Ranking antibody variants against a HicB-like antitoxin

The target is a HicB-like antitoxin of toxin-antitoxin system domain-containing protein: MYIKFESYFDGNYWCARGIGVDIFTQGKSLDELMSNIQEAVELHYEDELERGESITILTLQEYEVRSHARAASC

The starting antibody Fv, numbered sequentially along its heavy (H:) and light (L:) chains, is: VH: QVQLVQSGAEVKKPGSSVKVSCKASGYSFSVSGISWVRQAPGQGLEWIGGIATRRDKTNYNAKFQGRVTITVDKSTTTAYMELSSLRSEDTAVYFCARVTFRGAGYTFDVWGQGTTVTVSS VL: DIQMTQSPSSLSASVGDRVTITCKASQSIHEALAWYQQKPGKAPKFLIYAADKLHSGVPDRFSGSGSGTDFTLTISSLQPEDFATYFCQQSFTTPYTFGQGTKLEIK

Modelled complex:
Amino acid sequence: MYIKFESYFDGNYWCARGIGVDIFTQGKSLDELMSNIQEAVELHYEDELERGESITILTLQEYEVRSHARAASC
Amino acid sequence: QVQLVQSGAEVKKPGSSVKVSCKASGYSFSVSGISWVRQAPGQGLEWIGGIATRRDKTNYNAKFQGRVTITVDKSTTTAYMELSSLRSEDTAVYFCARVTFRGAGYTFDVWGQGTTVTVSS
Amino acid sequence: DIQMTQSPSSLSASVGDRVTITCKASQSIHEALAWYQQKPGKAPKFLIYAADKLHSGVPDRFSGSGSGTDFTLTISSLQPEDFATYFCQQSFTTPYTFGQGTKLEIK
């Protein structure tokens, strides 16, 4: 089964919210966030995992690319 | 029926160790987690640490790092918490709890009955 | 560490009263808040997860609200079995921390 997340930075933590599933988690780094997503999914779906189902995690990440006011000289 | 049954009360001297057991039944032990929480007399709840049983991955409150070891035995569906170098301030009721993840956090949805550990000279 | 501060520390109320207990986090925890009920000599009982969602089997007179730093547990019409100590708990970052508790006593 596929479980989808939207991830973003809130100013202090990387956050992930499930798309179509009631899961929210966070980390101080993207690596920590991915680890915490995996753990949250494993605990949330323990019955499905016990039945031998596999889970694939898809993440969508939002990045803001800001224009630099002085970049016009490039 | 999900149940966590803990070992009996312990009286210990300062400087010794205690190992509390938590026997799980009624659910798939190997795909869940166990946390340990203590409560000193007349005080609130304090998270000690936990273990993700599927991966044997531990996470400890830094306050206890170096003195606590959390383990599981999957063949007996039992979790253990060992606290060493005991002090009088470690006198508390020690709880195990099953960890689940619902919505935005880890929650402790089923608790053991508690194990009283008394540390006195 | 994220400090959780509950208000009030204790209160007295009568059966049928509406009661509100607050919990404040020292930094934003988004919705990563749970509420527990504990009776003397017993283990805590899980009530609310994700700030506002009831655990299965919890009576609907219990409700939670809040996000960020400020959270509320409300009991809309107290029953005799609701006299207990209530704890909030954050699970946003380790160490997971609890509020100091709010003791709800019969008047």

Every structure here is a computed model, and every effect on binding is predicted from those models rather than measured.

The first design carries H:p.Ser28Ile + H:p.Arg55Ser. In the starting complex, H:Ser28 rests against target Glu50, while H:Arg55 hydrogen-bonds to target Gln38 and forms a salt bridge with Glu42 (target residues carry no prefix). This variant is predicted to lose affinity. It cannot be placed reliably on the target, so its contacts are unknown, but serine is probably too short and too neutral to stand in for arginine.

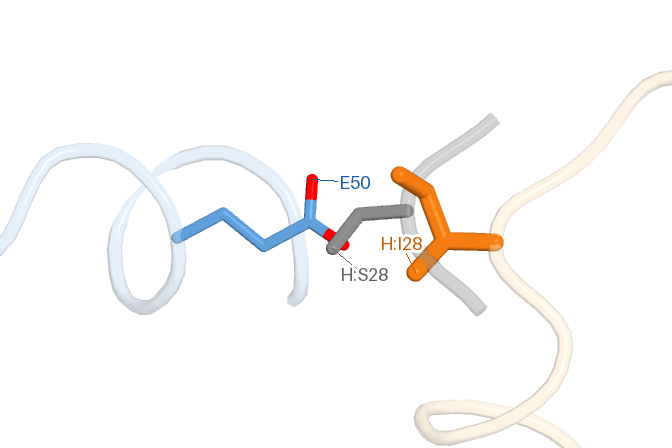
H:p.Ser28Ile is shown beside Glu50, with the old side chain in gray, the new one in orange and the target in blue. In every panel, a dashed line is a polar contact in that particular model; the text counts only contacts that most of the models share.

Again from the start, H:p.Thr100Ser + L:p.His30Asp changes a threonine that grazes Leu43 and a histidine that hydrogen-bonds to Asp10 and lies against Phe24. The modelled complex is likely looser than the starting one. No dependable binding geometry emerges, though an aspartate close to Asp10 could plausibly cause charge repulsion.

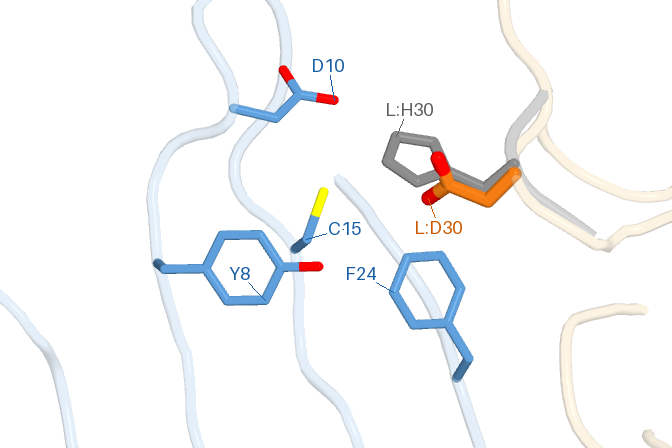
L:p.His30Asp is laid onto the earlier design's pose, near target Tyr8, Asp10, Cys15 and Phe24.

In H:p.Phe101Tyr + L:p.Glu31Phe, the original H:Phe101 of CDR-H3 nestles among Ile23, Phe24, Ala40 and Leu43, and L:Glu31 forms a salt bridge with Arg17. The binder's predicted hold on the target is weaker, and its placement is uncertain. Burying a hydroxyl among nonpolar groups may be costly, as may losing the charge pair, but the two effects cannot be separated.

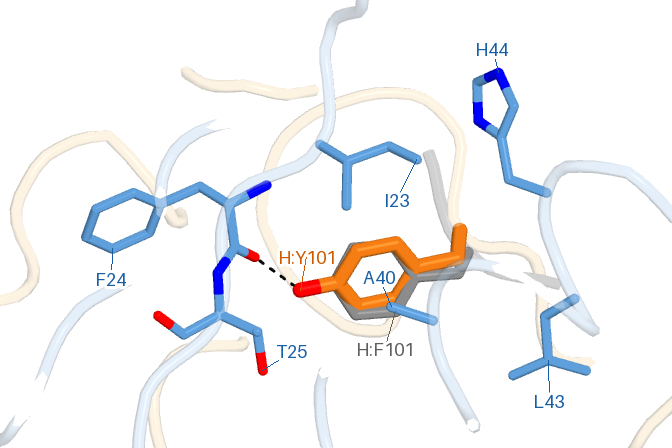
H:p.Phe101Tyr is shown among target Ile23, Phe24, Thr25, Ala40, Leu43 and His44.

H:p.Ser32Tyr enlarges a CDR-H1 residue that only brushes Leu43 and Glu46. Once it is made, the computed interaction is roughly preserved, and the start remains the best design so far. The tyrosine lies against Glu46 and hydrogen-bonds to it. However, H:Arg54 stops packing against Glu42, and the backbone bonds from H:Phe101 to His44 and from H:Gly103 to Asp22 disappear, so gains and losses probably cancel.

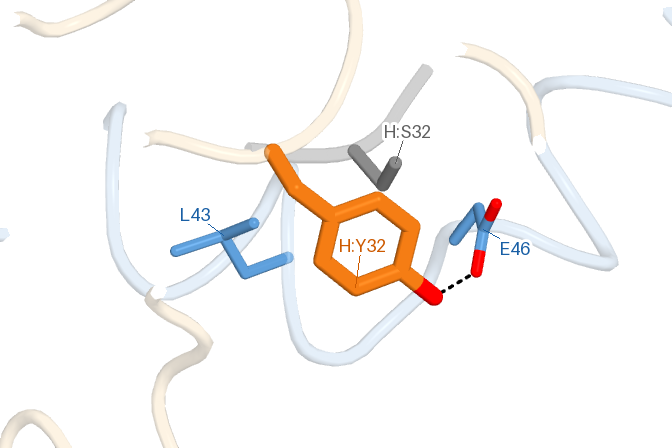
H:p.Ser32Tyr is shown with target Leu43 and Glu46.

H:p.Arg55Leu + L:p.Phe92Val replaces the arginine that engages Gln38 and Glu42, along with a CDR-L3 phenylalanine that covers Tyr13 and Gln26 and bonds to the latter through its backbone. The expected effect on affinity is detrimental. The model leaves the new contacts unresolved, but leucine cannot form a salt bridge and valine offers less surface than a ring, so either could contribute.

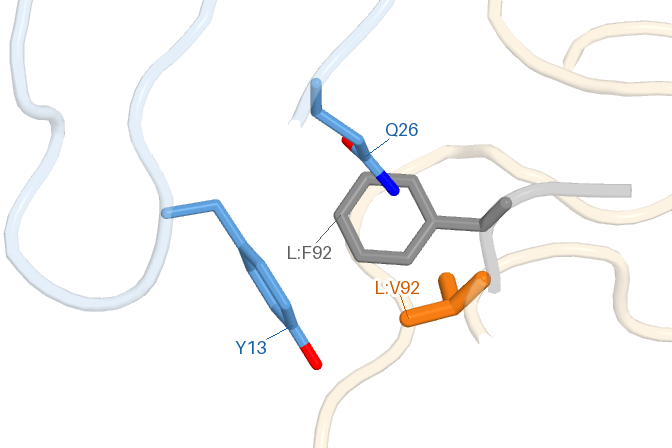
L:p.Phe92Val is shown with target Tyr13 and Gln26.

L:p.His30Trp + L:p.Phe92Ile alters the histidine beside Asp10 and Phe24 and the phenylalanine over Tyr13 and Gln26. Against the starting design, this pair likely loses on predicted binding. With no trustworthy structure, the cause is conjecture: tryptophan may be too bulky, or branched isoleucine a poor substitute for a flat ring.

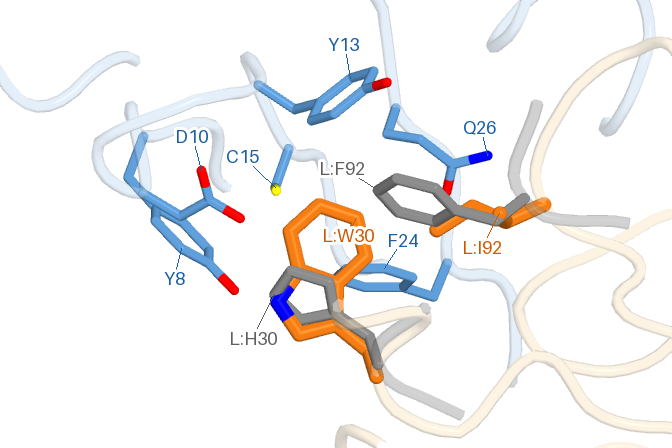
L:p.His30Trp + L:p.Phe92Ile is laid onto the earlier design's pose, near target Asp10, Tyr13, Phe24 and Gln26.

Next comes H:p.Ala104Ile + L:p.Lys53Tyr, where the alanine touches Phe24 and the lysine leans on Asp22. The variant is expected to lose affinity, and its position on the target is unclear. Isoleucine might crowd Phe24, while tyrosine removes a positive charge that may suit Asp22.

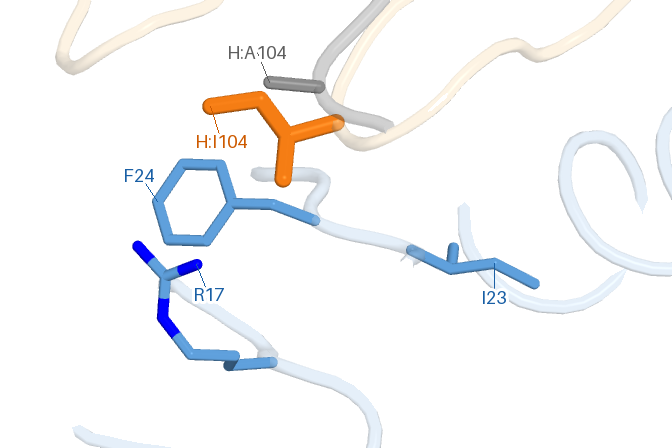
H:p.Ala104Ile is laid onto the earlier design's pose, near target Arg17, Ile23 and Phe24.

H:p.Arg54Leu + L:p.Thr93Phe changes an arginine that lies against Glu42 without a salt bridge and a threonine that scarcely reaches Tyr13 and Gln26. The modelled complex is likely far tighter than the starting one, and this becomes the best design so far. H:Leu54 keeps the Glu42 contact, and L:Phe93 spreads across Tyr13, Gln26, Gly27 and Lys28, although the salt bridge from L:Glu31 to Arg17 is lost. A ring covering this strand and its neighboring loops is an attractive explanation, but either mutation could be responsible. Both are carried forward.

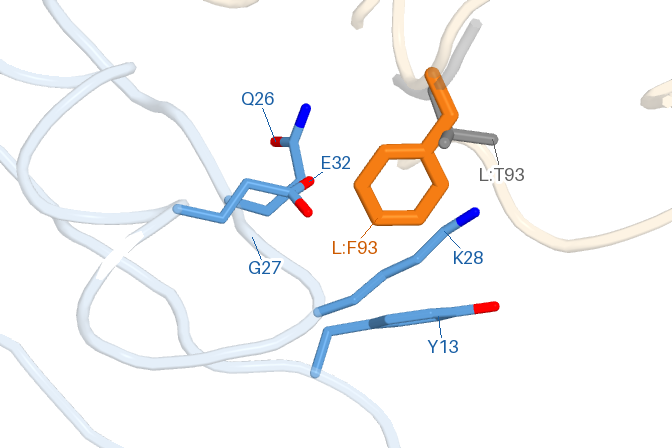
L:p.Thr93Phe is shown with target Tyr13, Gln26, Gly27, Lys28 and Glu32.

On that background, H:p.Tyr27Asn + L:p.Phe92His replaces a tyrosine with no lasting target contact and the ring over Tyr13 and Gln26. The binder's predicted hold is much weaker. L:His92 merely grazes Gln26, and other contacts fall away: L:Phe93 with Gln26, L:Gln27 with Tyr13, and H:Ser28 with Glu50. The smaller, more polar ring may unsettle the light-chain patch, while H:Tyr27 may help shape its own loop.

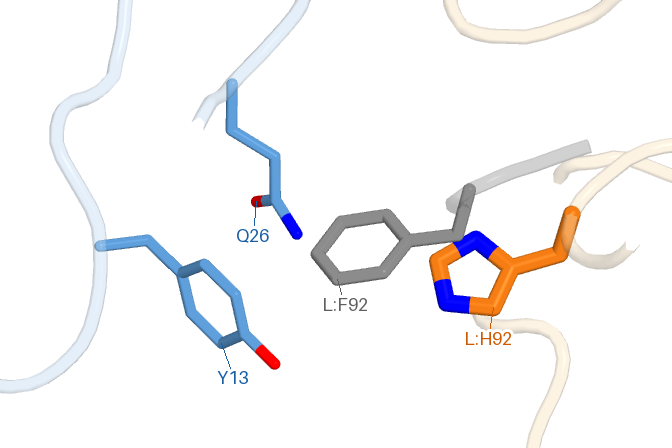
L:p.Phe92His is shown with target Tyr13 and Gln26.

H:p.Leu54His changes only the CDR-H2 leucine resting on Glu42. Once it is made, the computed interaction is severely undermined. Histidine hardly reaches Glu42, whereas leucine and the earlier arginine both pack against it. This suggests that aliphatic carbons fit alongside the glutamate better than a rigid polar ring, though so small a contact change does not fully explain so large a drop.

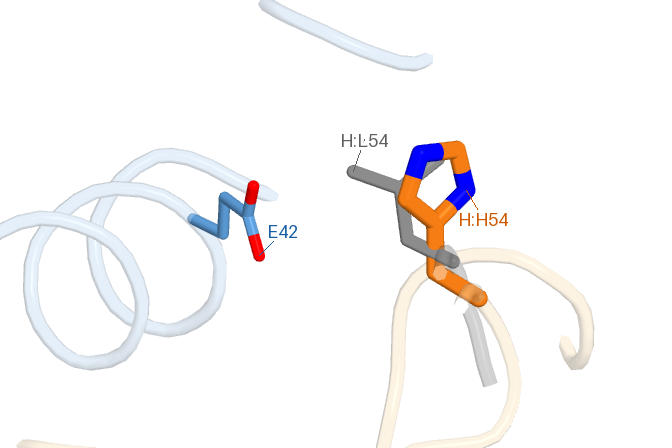
H:p.Leu54His is shown beside target Glu42.

Next door, H:p.Arg55Gly removes the side chain that forms a salt bridge with Glu42. The expected effect on affinity is detrimental. Glycine makes no persistent contact, and new packing between H:Phe101 and Phe24 does not compensate. The lost charge pair is the likely cause, in keeping with the designs that put serine or leucine here, although glycine may also loosen the loop.

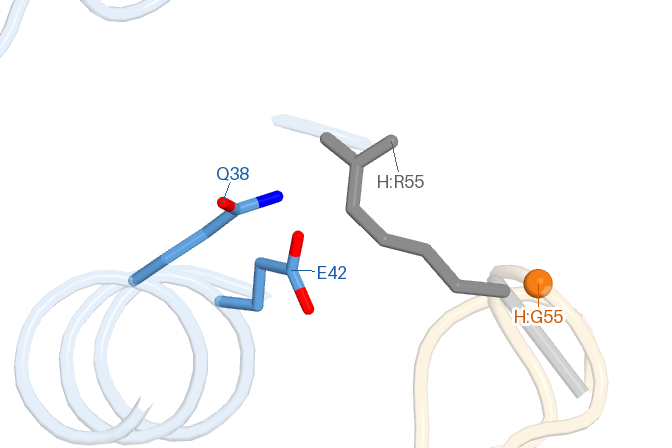
H:p.Arg55Gly is shown with target Gln38 and Glu42.

L:p.Phe92Tyr + L:p.Phe93Tyr adds a hydroxyl to each of the rings that together cover Tyr13 and the stretch from Gln26 to Lys28. Against the best design so far, it likely loses heavily on predicted binding. The model settles on no reliable arrangement. Perhaps one or both hydroxyls lack room, or shed water without finding a hydrogen-bond partner.

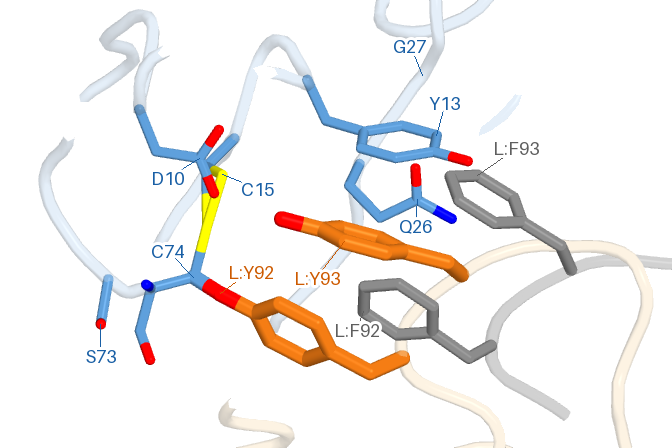
L:p.Phe92Tyr + L:p.Phe93Tyr is shown with target residues including Tyr13, Gln26 and Gly27.

H:p.Phe101Trp enlarges the ring seated among Ile23, Ala40 and Leu43, at a position whose backbone bonds to His44. This variant is predicted to lose a great deal of affinity. Tryptophan keeps Ala40, Leu43 and the backbone bond but trades Ile23 for Thr25, and H:Tyr106 loses its hydrogen bond to Glu39. Together with the earlier tyrosine design, this suggests a pocket sized for phenylalanine.

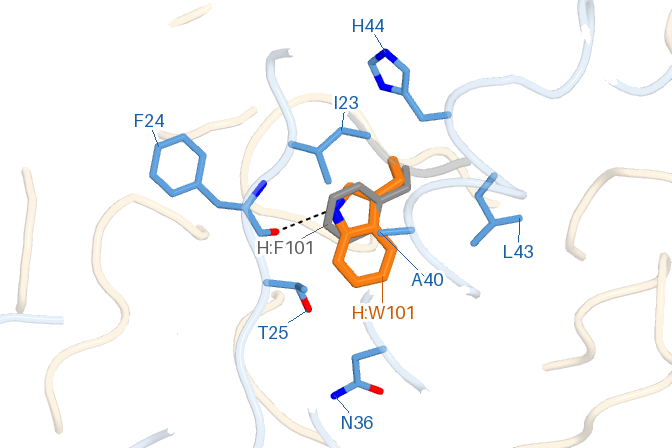
H:p.Phe101Trp is shown among target residues including Ile23, Thr25, Ala40, Leu43 and His44.

H:p.Arg55Tyr + L:p.Gln27Met replaces the salt-bridge partner of Glu42 and a glutamine that hydrogen-bonds to Tyr13. The modelled complex is likely far looser than with the best design so far. Its contacts cannot be read with confidence, but tyrosine lacks arginine's charge and methionine lacks glutamine's amide, so both polar links are probably forfeited.

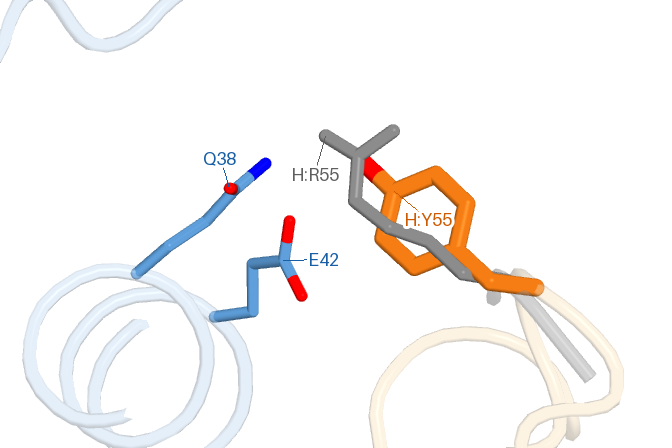
H:p.Arg55Tyr is laid onto the earlier design's pose, near target Gln38 and Glu42.

H:p.Gly103Ser adds a small side chain where CDR-H3 pairs its backbone with those of Asp22 and Phe24. Once it is made, the computed interaction is strengthened, making this the best design so far. Serine keeps the backbone pairing with Phe24 and now hydrogen-bonds to Asp22 through its side chain. H:Phe101 gains a backbone bond to Leu43, while H:Tyr106 loses its bond to Glu39. The hydroxyl probably suits the polar Asp22 and is small enough to leave the loop against the target's strand.

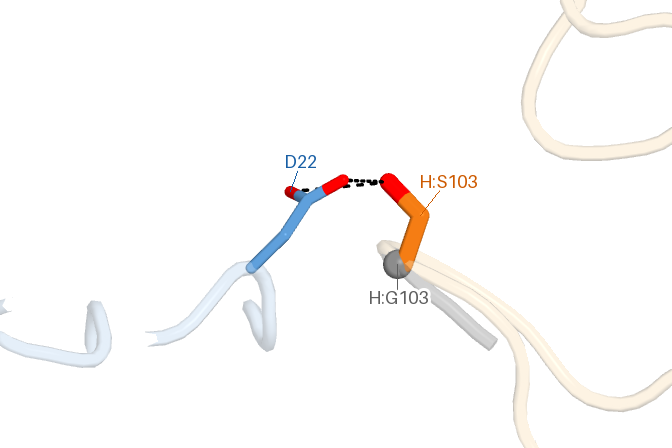
H:p.Gly103Ser is shown beside target Asp22.

With that serine retained, H:p.Thr100Lys + L:p.Ser28Phe changes a threonine that skims Leu43 and Glu46 and a serine with no consistent target contact. The expected effect on affinity is beneficial, and both mutations join the best design so far. H:Lys100 lies along Glu46 and forms a salt bridge with it, while L:Phe28 still does not engage the target. The lysine's reach and charge are the likelier explanation, though neither mutation is tested alone.

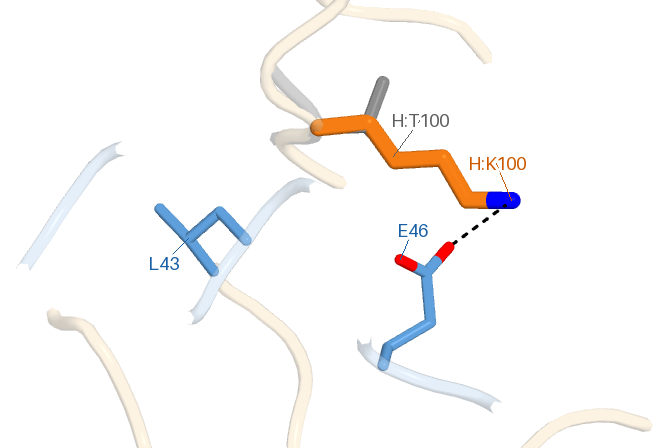
H:p.Thr100Lys is shown with target Leu43 and Glu46.

L:p.His30Phe + L:p.Ser91Asn alters the histidine against Phe24 and a serine in glancing contact with Gln26. Against the best design so far, it likely ties on predicted binding and is not kept. L:Phe30 reaches Tyr13, Cys15, Phe24 and Gln26, while L:Asn91 makes no stable contact. L:Phe92 shifts from Tyr13 to Asn36, and H:Tyr106 regains its bond to Glu39. The hydrogen bonds from H:Lys57 to Ser35 and from L:Gln27 to Tyr13 vanish, which may offset the broader packing.

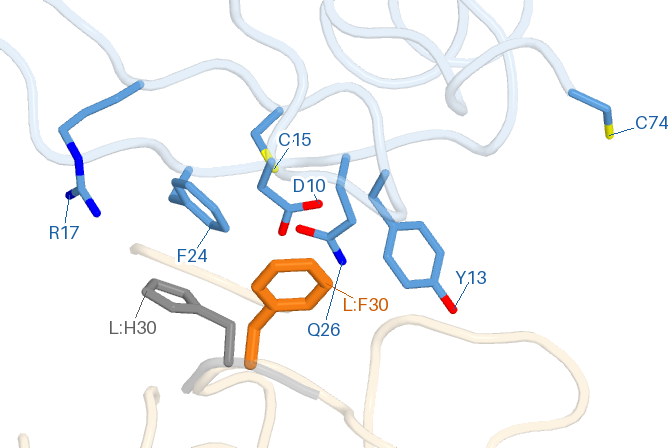
L:p.His30Phe is shown with target residues including Tyr13, Cys15, Phe24 and Gln26.

H:p.Ser28Arg + L:p.Phe92Asn replaces the serine touching Glu50 and the ring over Tyr13 and Gln26. The binder's predicted hold is much weaker than that of the best design so far. H:Arg28 forms a salt bridge with Glu50, L:Asn92 hydrogen-bonds to Gln26, and H:Ala104 gains contact with Phe24. The lost aromatic packing probably outweighs these additions, although the pairing leaves that unproven.

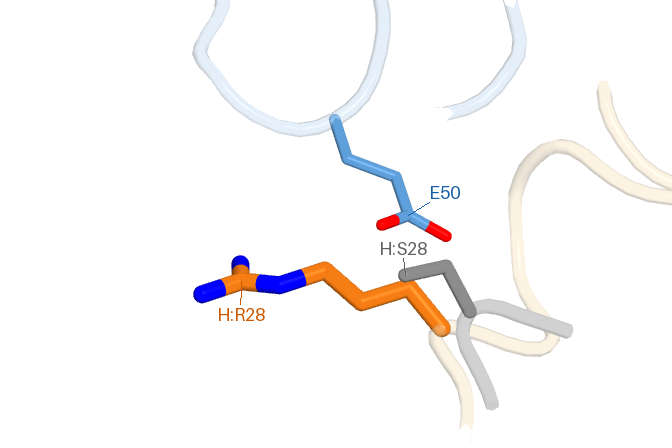
H:p.Ser28Arg is shown beside target Glu50.

The best design overall carries H:p.Arg54Leu + H:p.Thr100Lys + H:p.Gly103Ser + L:p.Ser28Phe + L:p.Thr93Phe. It is predicted to bind far better than the start, and its interface is modelled with confidence. Its sequence is: VH: QVQLVQSGAEVKKPGSSVKVSCKASGYSFSVSGISWVRQAPGQGLEWIGGIATLRDKTNYNAKFQGRVTITVDKSTTTAYMELSSLRSEDTAVYFCARVKFRSAGYTFDVWGQGTTVTVSS VL: DIQMTQSPSSLSASVGDRVTITCKASQFIHEALAWYQQKPGKAPKFLIYAADKLHSGVPDRFSGSGSGTDFTLTISSLQPEDFATYFCQQSFFTPYTFGQGTKLEIK

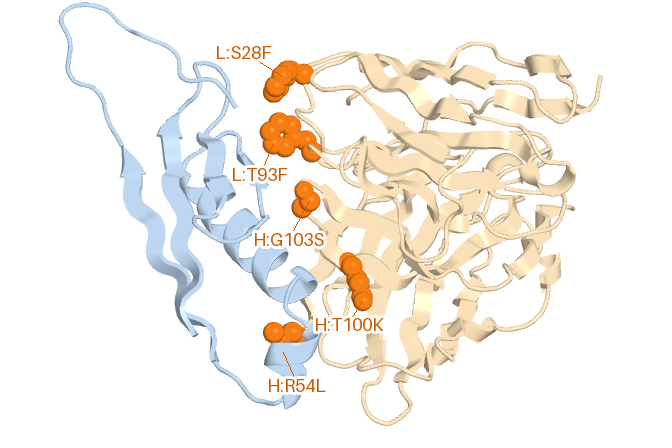
The whole final complex is shown with the target in pale blue, the binder in pale orange and the side chains that differ from the start as orange spheres.

Along the target's acidic helix, the predictions favor long, positively charged side chains: H:Arg55 at Glu42, H:Lys100 at Glu46 and the unvaried H:Lys57 at Ser35 and Glu39. Beside them, H:Leu54 supplies aliphatic packing against Glu42. In CDR-H3, they favor H:Phe101 in the nonpolar pocket of Ile23, Ala40 and Leu43, and a small hydrogen-bonding residue, H:Ser103, next to Asp22 and the backbone of Phe24. On the light chain, they favor the plain aromatic rings of L:Phe92 and L:Phe93 over Tyr13 and the strand around Gln26, though all the evidence for those positions comes from paired mutations.

The predictions argue against removing the charge of H:Arg55, putting histidine in place of H:Leu54, or enlarging H:Phe101. Every design that replaces L:Phe92, whether with a branched, polar or hydroxyl-bearing side chain, also ranks lower. Designs that put new rings in place of H:Ser32 or L:His30 only break even, so the predictions favor added contacts chiefly when the rest of the interface stays largely in place.